A helical minibinder at the surface of UbiT

The starting design is an 84-residue minibinder that lies against a largely helical surface of UbiT, a ubiquinone biosynthesis accessory factor from Gammaproteobacteria. Its first helix supplies most of the contact, with support from the third. Every structure and binding outcome here comes from computation rather than experiment.

Target sequence: MPLPTPPLPSIKTMATPLRLMPDELMTAPLEKAVNLVFRQSIEEGEFDFMENRWVKIHVTDAELDFHIGFDGKQLKAAKHRPCDVAFCGNSSAFKTLALRREDPDTLFFQRRLMIEGDTELGLGLKNLLDSIDTEQLPKLFQTLMKVGNKIEDLNHKA

Starting design: PTPEEREQAQVLKEAIFFMIRYFFKYGPVVDREIGMTDEQKRELLRILKKLARRVRNSDDHDELWQIALDLVQEMYDFFRRVYQ

The predicted pose of the binder on its target:
């Protein structure tokens, strides 16, 4: 009989502070970050197709929702609101997507990410995100991606 | 530093404060789920307050980045001990 191991925190437990945080404390830094990350795409008009539309990011195992909208000039973040389309998946799937470890189409084919609602809007956003060159991103985010990928490489060697 | 570099440093600074607030709220969640001693609770607050002072006193990107790494390391080490 193996020795008992300490319990590990679940993703739901680790996400609880985010669910309990006052809306503005969570959404303000998120909103600033996404506008910094996507500044070039916004300036090039690439988000115009989703003007006054809202996308939910639903992280199923964490029981977290994030909402991103576009007002014609900048991206907006909200914690609670109706959405036109939702991207749904586990925290692992969103991590894989964020680190560019797998092609987004692979994640959708494997049903690790799902689009619910206005599918045309959702596919438009997916195609935009897929088209972004990592070298166009601010250095801060390029550095974060490099560190995250190095850690992930160590976890997945073989 | 360029205006872009100052903006990125400010975003990093705000992200670090967000992480500190996250862990301030995470301590009570862990206490409810598995229990923390009063000493562990005091230690967590001391670590977070020290990091918060370092962040408030910095506008330098490289220093802020090091504070972020220290935050991650100190929280990993602290909660690993709590979960032992």
């Amino acid at each position: 009989m193996p020795l008992p191991t300490p319990p590990l925190p679940s993703i739901k437990t680790m996400a609880t502070p985010l669910r309990l945080m006052p809306d503005e404390l969570m959404t303000a830094p998120l909103e600033k970050a996404v506008n910094l990350v996507f500044r070039q795409s916004i300036e090039e008009g690439e988000f115009d197709f989703m003007e006054n539309r809202w996308v939910k990011i639903h992280v199923t195992d964490a029981e977290l929702d994030f909402h991103i909208g576009f007002d014609g000039k900048q991206l907006k973040a909200a914690k609670h609101r109706p959405c036109d389309v939702a991207f749904c998946g586990n925290s692992s799937a969103f991590k894989t997507l964020a680190l560019r470890r797998e092609d987004p189409d692979t994640l959708f084919f494997q049903r690790r990410l799902m689009i619910e609602g206005d599918t045309e809007l959702g596919l438009g956003l997916k195609n935009l995100l897929d088209s972004i060159d990592t070298e166009q991103l601010p250095k801060l985010f390029q550095t974060l991606m490099k560190v995250g990928n190095k850690i992930e490489d160590l976890n997945h060697k073989a | 530093p360029t205006p872009e570099e100052r903006e990125q440093a400010q975003v990093l600074k705000e992200a670090i404060f967000f992480m500190i607030r996250y862990f301030f709220k995470y301590g009570p969640v862990v206490d409810r789920e598995i229990g923390m001693t009063d000493e562990q609770k005091r230690e967590l607050l001391r670590i977070l307050k020290k990091l918060a002072r370092r962040v408030r006193n910095s506008d330098d990107h490289d220093e802020l980045w090091q504070i972020a790494l220290d935050l991650v390391q100190e929280m990993y080490d602290f909660f690993r001990r709590v979960y032992q």

Near the beginning of the binder's first helix, Glu7 and Glu14 form salt bridges with target Arg39 and Lys32, respectively. Binder Gln8 hydrogen-bonds to the backbone of target Leu140, and binder Val11 and Leu12 rest against target leucines. Farther along, binder Phe18, Tyr22 and Tyr26 cover a mostly nonpolar stretch from target Thr13 to Pro29. On the third helix, binder Trp65 meets target Leu140, Thr143 and Leu144.

Round 1 combines E33I and Y83M. The variant's affinity is estimated to be far lower than that of the starting design, which remains the running best. Binder Glu33 normally hydrogen-bonds to target Thr13, while binder Tyr83 lies against target Pro7 and Pro9. Isoleucine cannot make that hydrogen bond, and methionine offers the prolines no flat ring. Either loss could matter, but the variant cannot be placed reliably on the target.

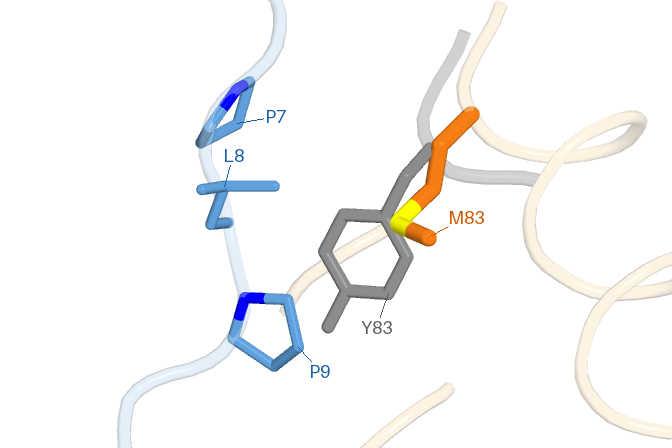
Y83M is overlaid on the earlier design's pose, with the old side chain gray, the new one orange, and target Pro7, Leu8 and Pro9 blue. Throughout, dashed lines are the polar contacts of just the one model drawn; a bond that most other predictions lack is treated as absent in the text.

Round 2 introduces Y22S, and the binder is expected to bind much more weakly. Binder Tyr22 both hydrogen-bonds to the backbone of target Met14 and presses against target Met14, Pro17 and Leu18. No dependable arrangement emerges for the variant. Serine keeps a hydroxyl group, but is probably too short to do either job.

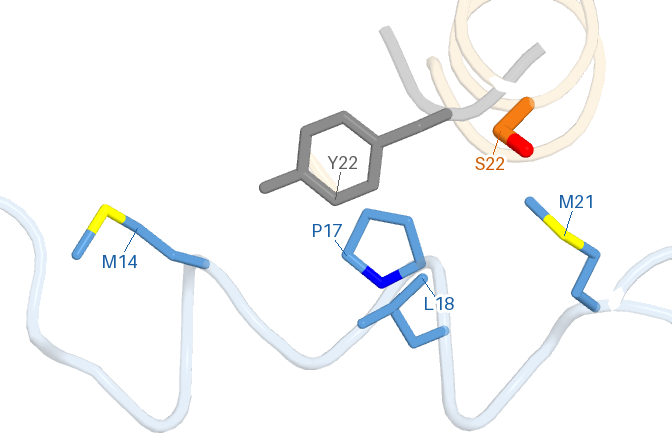
Y22S is overlaid on the earlier pose beside target Met14, Pro17, Leu18 and Met21.

In round 3, the model indicates that Q84Y weakens the interface. Gln84, the binder's last residue, only grazes target Pro6, and the variant's placement is uncertain. So small a contact does not explain the loss.

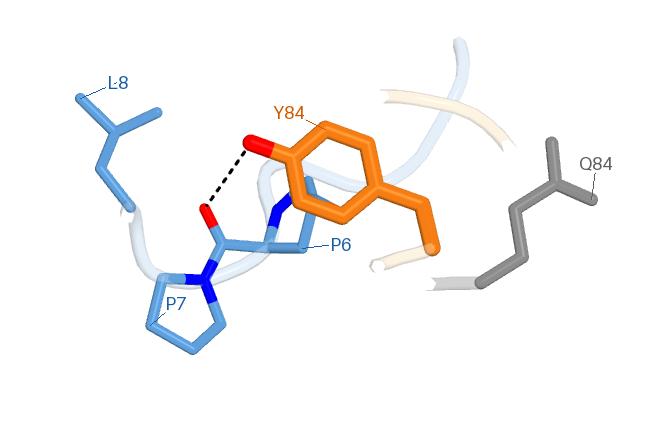
Q84Y is shown with target Pro6, Pro7 and Leu8.

Round 4 pairs A15L with K25G, both on the first helix. Predicted binding improves greatly, and the variant becomes the running best. Binder Ala15 has no steady contact, whereas leucine there reaches target Pro29, Ala33 and Leu144, linking two segments that are distant in sequence. Binder Lys25 lies along target Pro17 and Met21, and glycine keeps only a light touch on the proline. Nearby contacts shift too, with binder Gln8 and Val11 settling against target Leu140 as binder Trp65 leaves it. Filling a nonpolar gap at position 15 is a plausible source of the gain, although neither mutation is tested alone.

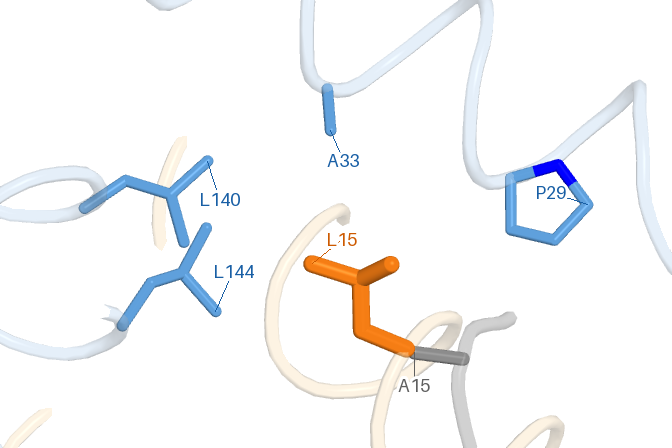
A15L is shown among target Pro29, Ala33, Leu140 and Leu144.

For E7R, in round 5, the predicted outcome is a large loss of affinity. Binder Glu7 touches target Leu36 and pairs with target Arg39. The new arginine still meets Arg39, but now sets positive charge against positive charge. Binder Gln8 also loses the backbone hydrogen bonds it makes to target Lys139 and Leu140 in the running best, suggesting that repulsion unsettles this end of the helix.

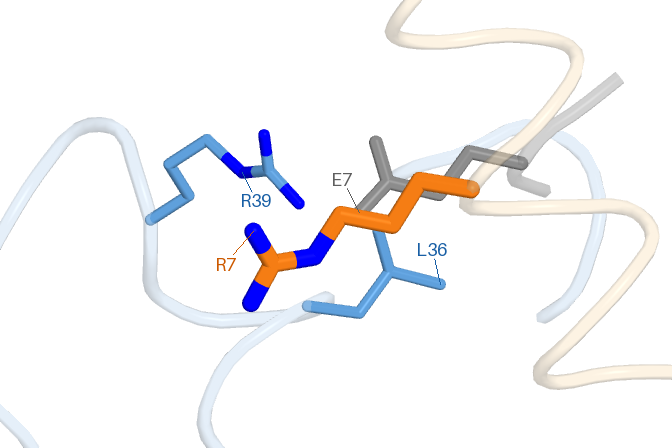
E7R is shown with target Leu36 and Arg39.

Round 6 tests D62Q, which is computed to be unfavorable for binding. Asp62, on the binder's third helix, forms a salt bridge with target Lys139, while the neutral glutamine holds no steady contact. The negative charge is probably what keeps this position engaged.

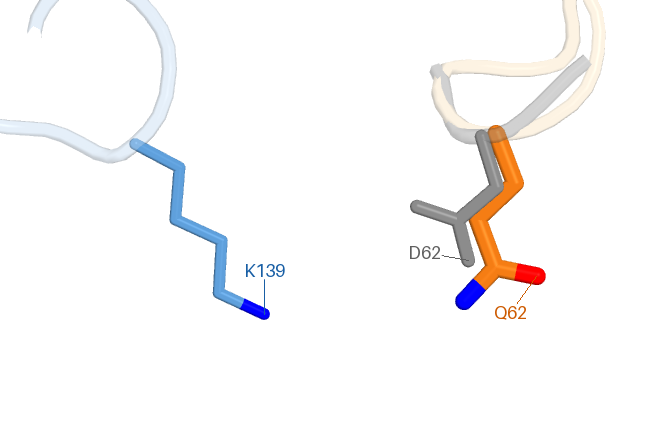
D62Q is shown with target Lys139.

Round 7 combines E7L and A68I, and estimated affinity falls far below that of the running best. Leucine at binder position 7 gives up the salt bridge to target Arg39 and only brushes target Leu36. Isoleucine at binder position 68 loses the alanine's faint contact with target Val147. The two effects cannot be separated, but the hydrogen bonds from binder Gln8 vanish again, as might be expected if Glu7 helps position its neighbor.

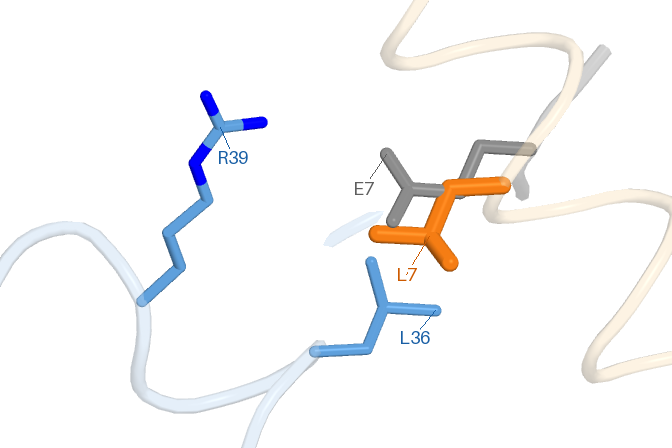
E7L is shown beside target Leu36 and Arg39.

With Q8L and Q73Y in place in round 8, the binder is expected to bind far less well. Binder Gln8 fits against target Leu36 and Leu140 while bonding to the target backbone, and binder Gln73 hydrogen-bonds to target Lys150. Leucine has no polar group, and tyrosine holds its own at a different distance from the helix. Lost hydrogen bonds are thus a reasonable explanation, though the variant has no trustworthy bound structure to confirm it.

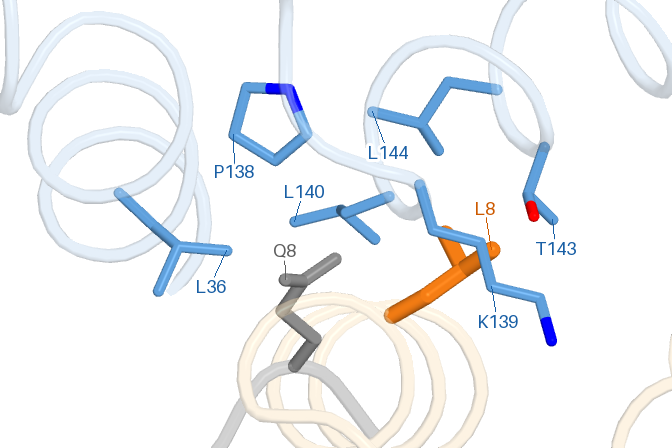
Q8L is overlaid on the earlier pose among target Leu36, Pro138, Lys139, Leu140, Thr143 and Leu144.

Round 9 joins V29N to D62Q, and the modelled interface weakens greatly. Binder Val29 ordinarily rests on target Thr16 and Pro17, and binder Asp62 pairs with target Lys139. Where their replacements sit is unresolved. Because D62Q alone costs less, the polar asparagine probably adds a penalty at a site suited to nonpolar packing.

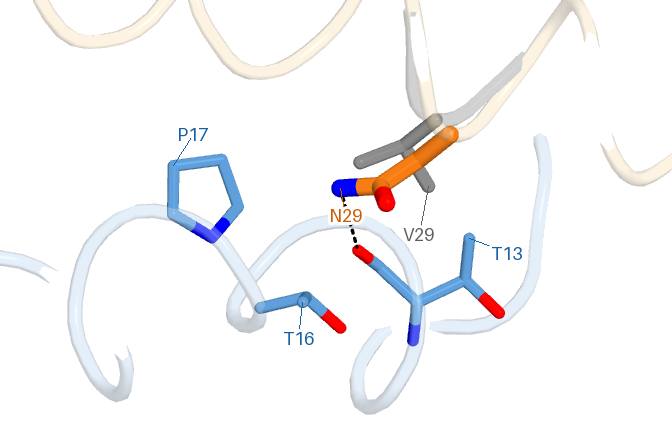
V29N is shown with target Thr13, Thr16 and Pro17.

After V11A and L12K in round 10, predicted binding is sharply reduced. Binder Val11 touches target Lys32, Ala33 and Leu140, of which alanine reaches only the last. Binder Leu12 touches target Leu140 and Thr143, and lysine gains a hydrogen bond to the threonine but leaves the leucine. The new bond apparently cannot make up for the thinner hydrophobic packing of the pair.

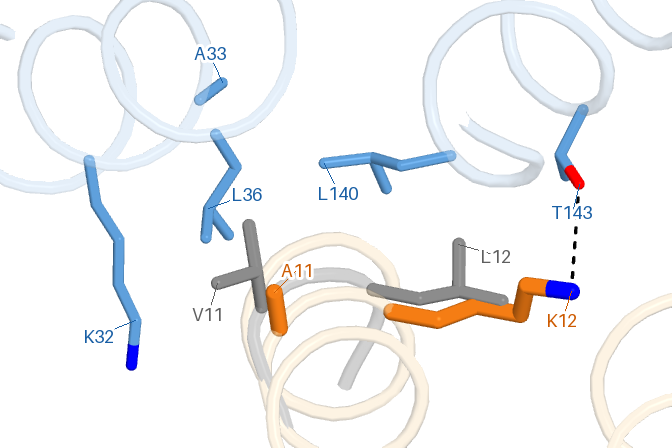
V11A and L12K are shown with target Lys32, Ala33, Leu36, Leu140 and Thr143.

Round 11 brings E14R and L69K, with a large predicted loss of affinity. Arginine at binder position 14 replaces the salt bridge to target Lys32 with a close approach of like charges. Binder Leu69 lies against target Val147 and Lys150, whereas lysine there finds no lasting partner. Both mutations add positive charge near target lysines, and either or both may be responsible.

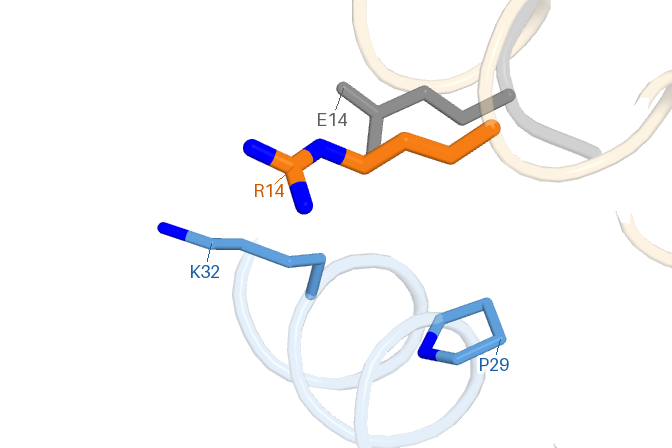
E14R is shown with target Pro29 and Lys32.

In round 12, Y83F is computed to have essentially no effect on binding, and the running best keeps its tyrosine. Binder Tyr83 spans target Pro6 through Pro9, while phenylalanine retains target Leu8 and Pro9. The ring seems sufficient here, with little owed to the hydroxyl.

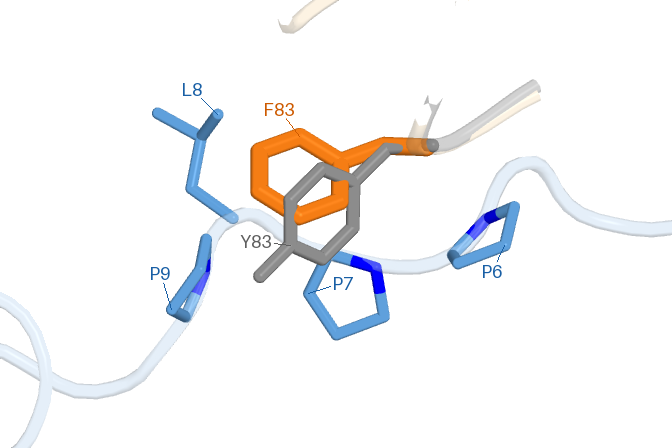
Y83F is shown beside target Pro6, Pro7, Leu8 and Pro9.

The Q8R variant of round 13 has an estimated affinity far lower than that of the running best. Arginine loses the glutamine's hydrogen bonds to the backbone of target Lys139 and Leu140, and scarcely reaches the latter residue. Binder Glu7 and Val11 lose packing as well. Arginine can donate hydrogen bonds, but its length and charge probably fit this site poorly.

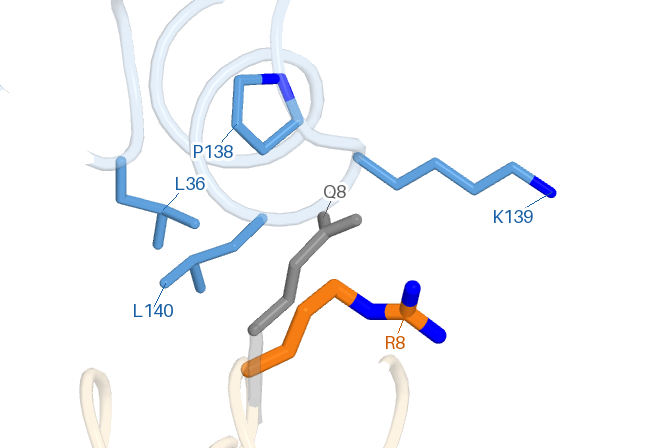
Q8R is shown with target Leu36, Pro138, Lys139 and Leu140.

With Q8A in round 14, the binder is expected to bind less well. Alanine also forfeits the backbone hydrogen bonds, and only skims target Leu36 and Leu140. The penalty is smaller than with arginine, perhaps because alanine removes interactions without adding a long, charged group that must be accommodated.

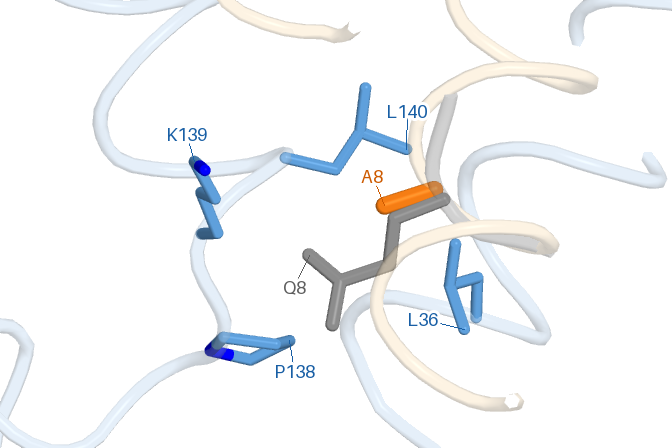
Q8A is shown beside target Leu36, Pro138, Lys139 and Leu140.

In round 15, the model indicates that W65E strengthens the interface, and the mutation joins A15L and K25G in the running best. Before the change, binder Trp65 lies against target Thr143 and Lys146. Glutamate keeps both contacts, adding a hydrogen bond to the threonine and a salt bridge to the lysine. Elsewhere, binder Leu69 gains contact with target Lys146, and binder Glu33 regains its hydrogen bond to target Thr13. A flexible polar side chain may suit this polar patch better than a bulky ring, though the contacts alone do not show which interaction matters.

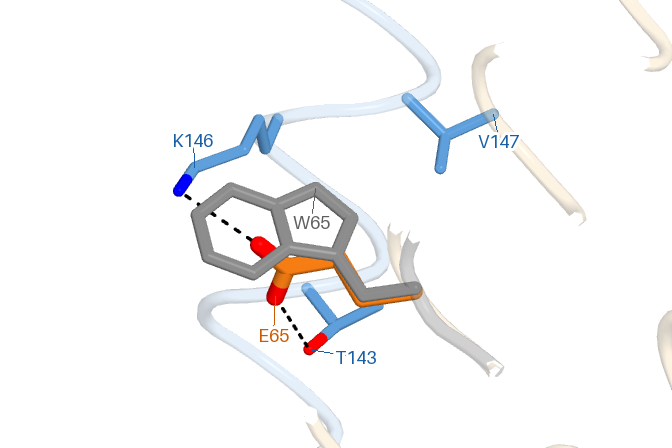
W65E is shown with target Thr143, Lys146 and Val147.

After A9V and Y26L in round 16, predicted binding is about the same, and neither is carried forward. Binder position 9 has no steady target contact with either side chain. Leucine at binder position 26 meets target Thr13, Met14 and Pro17 just as tyrosine does, suggesting that nonpolar bulk is enough there.

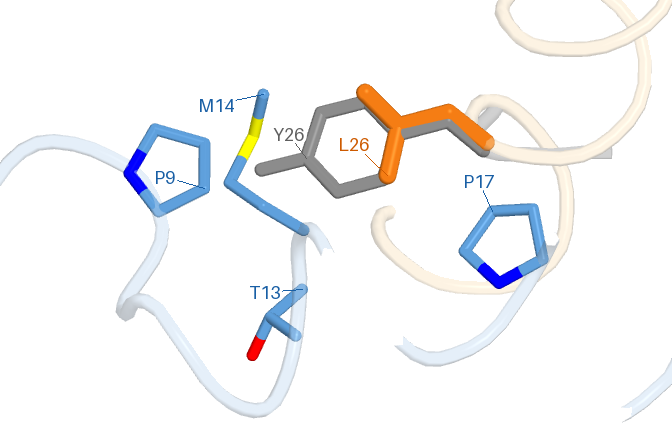
Y26L is shown with target Pro9, Thr13, Met14 and Pro17.

For E65R, in round 17, the prediction is no appreciable change in affinity, so glutamate stays. Arginine keeps contact with target Thr143, but loses the hydrogen bond and salt bridge and sits near the like charges of target Lys139 and Lys146. These contacts do not explain the tolerance. Since opposite charges fare alike, the earlier gain may owe more to replacing tryptophan than to forming a salt bridge.

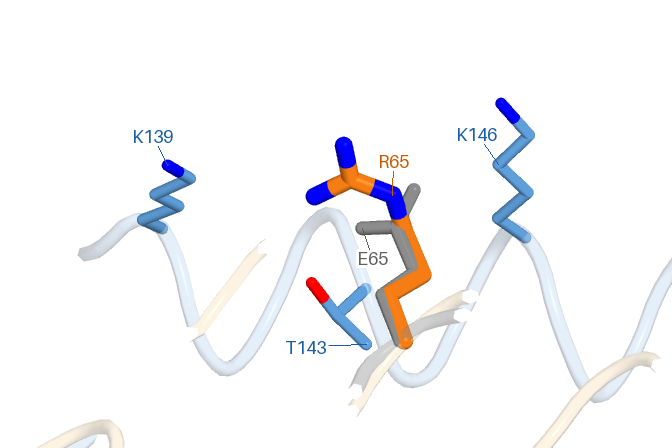
E65R is shown with target Lys139, Thr143 and Lys146.

The best design overall is that of round 15, carrying A15L, K25G and W65E. It is predicted to bind far better than the starting design, and its interface is modelled with confidence.

Final design: PTPEEREQAQVLKELIFFMIRYFFGYGPVVDREIGMTDEQKRELLRILKKLARRVRNSDDHDELEQIALDLVQEMYDFFRRVYQ

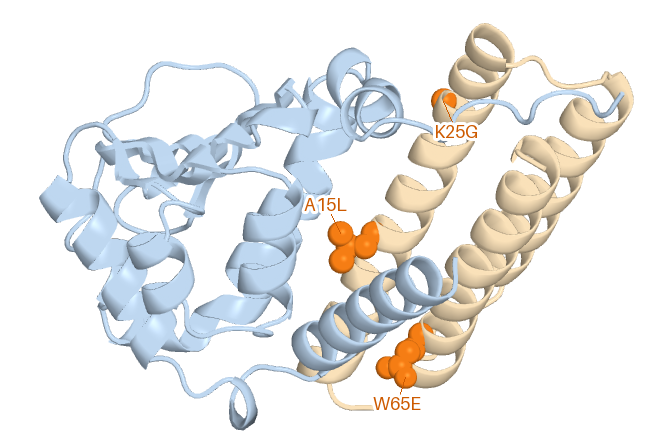
The final complex is shown with the target pale blue, the binder pale orange, and the side chains that differ from the start as orange spheres.

Against UbiT, the predictions favor a first helix with a well-filled hydrophobic face. Binder Val11, Leu12 and Leu15 cover the surface around target Ala33, Leu140 and Leu144, although the evidence for each comes from paired mutations. Binder Phe18, Tyr22, Tyr26 and Val29 continue that face toward target Met14 and Pro17. Position 22 appears to need a large side chain, while leucine serves at 26 and glycine is accepted at 25. Position 8 favors glutamine, whose amide reaches the target backbone, over every replacement tried.

Around this face, the predictions favor acidic residues at binder positions 7, 62 and probably 14, opposite target Arg39, Lys139 and Lys32. On the binder's third helix, they support a flexible polar residue of either charge at 65, an aromatic ring at 83 and, less certainly, keeping Leu69 and Gln73 beside target Lys150. The changes to avoid are reversing or neutralizing the three acidic anchors, shrinking the packing residues or making them polar, and giving up the hydrogen bonds to the target backbone.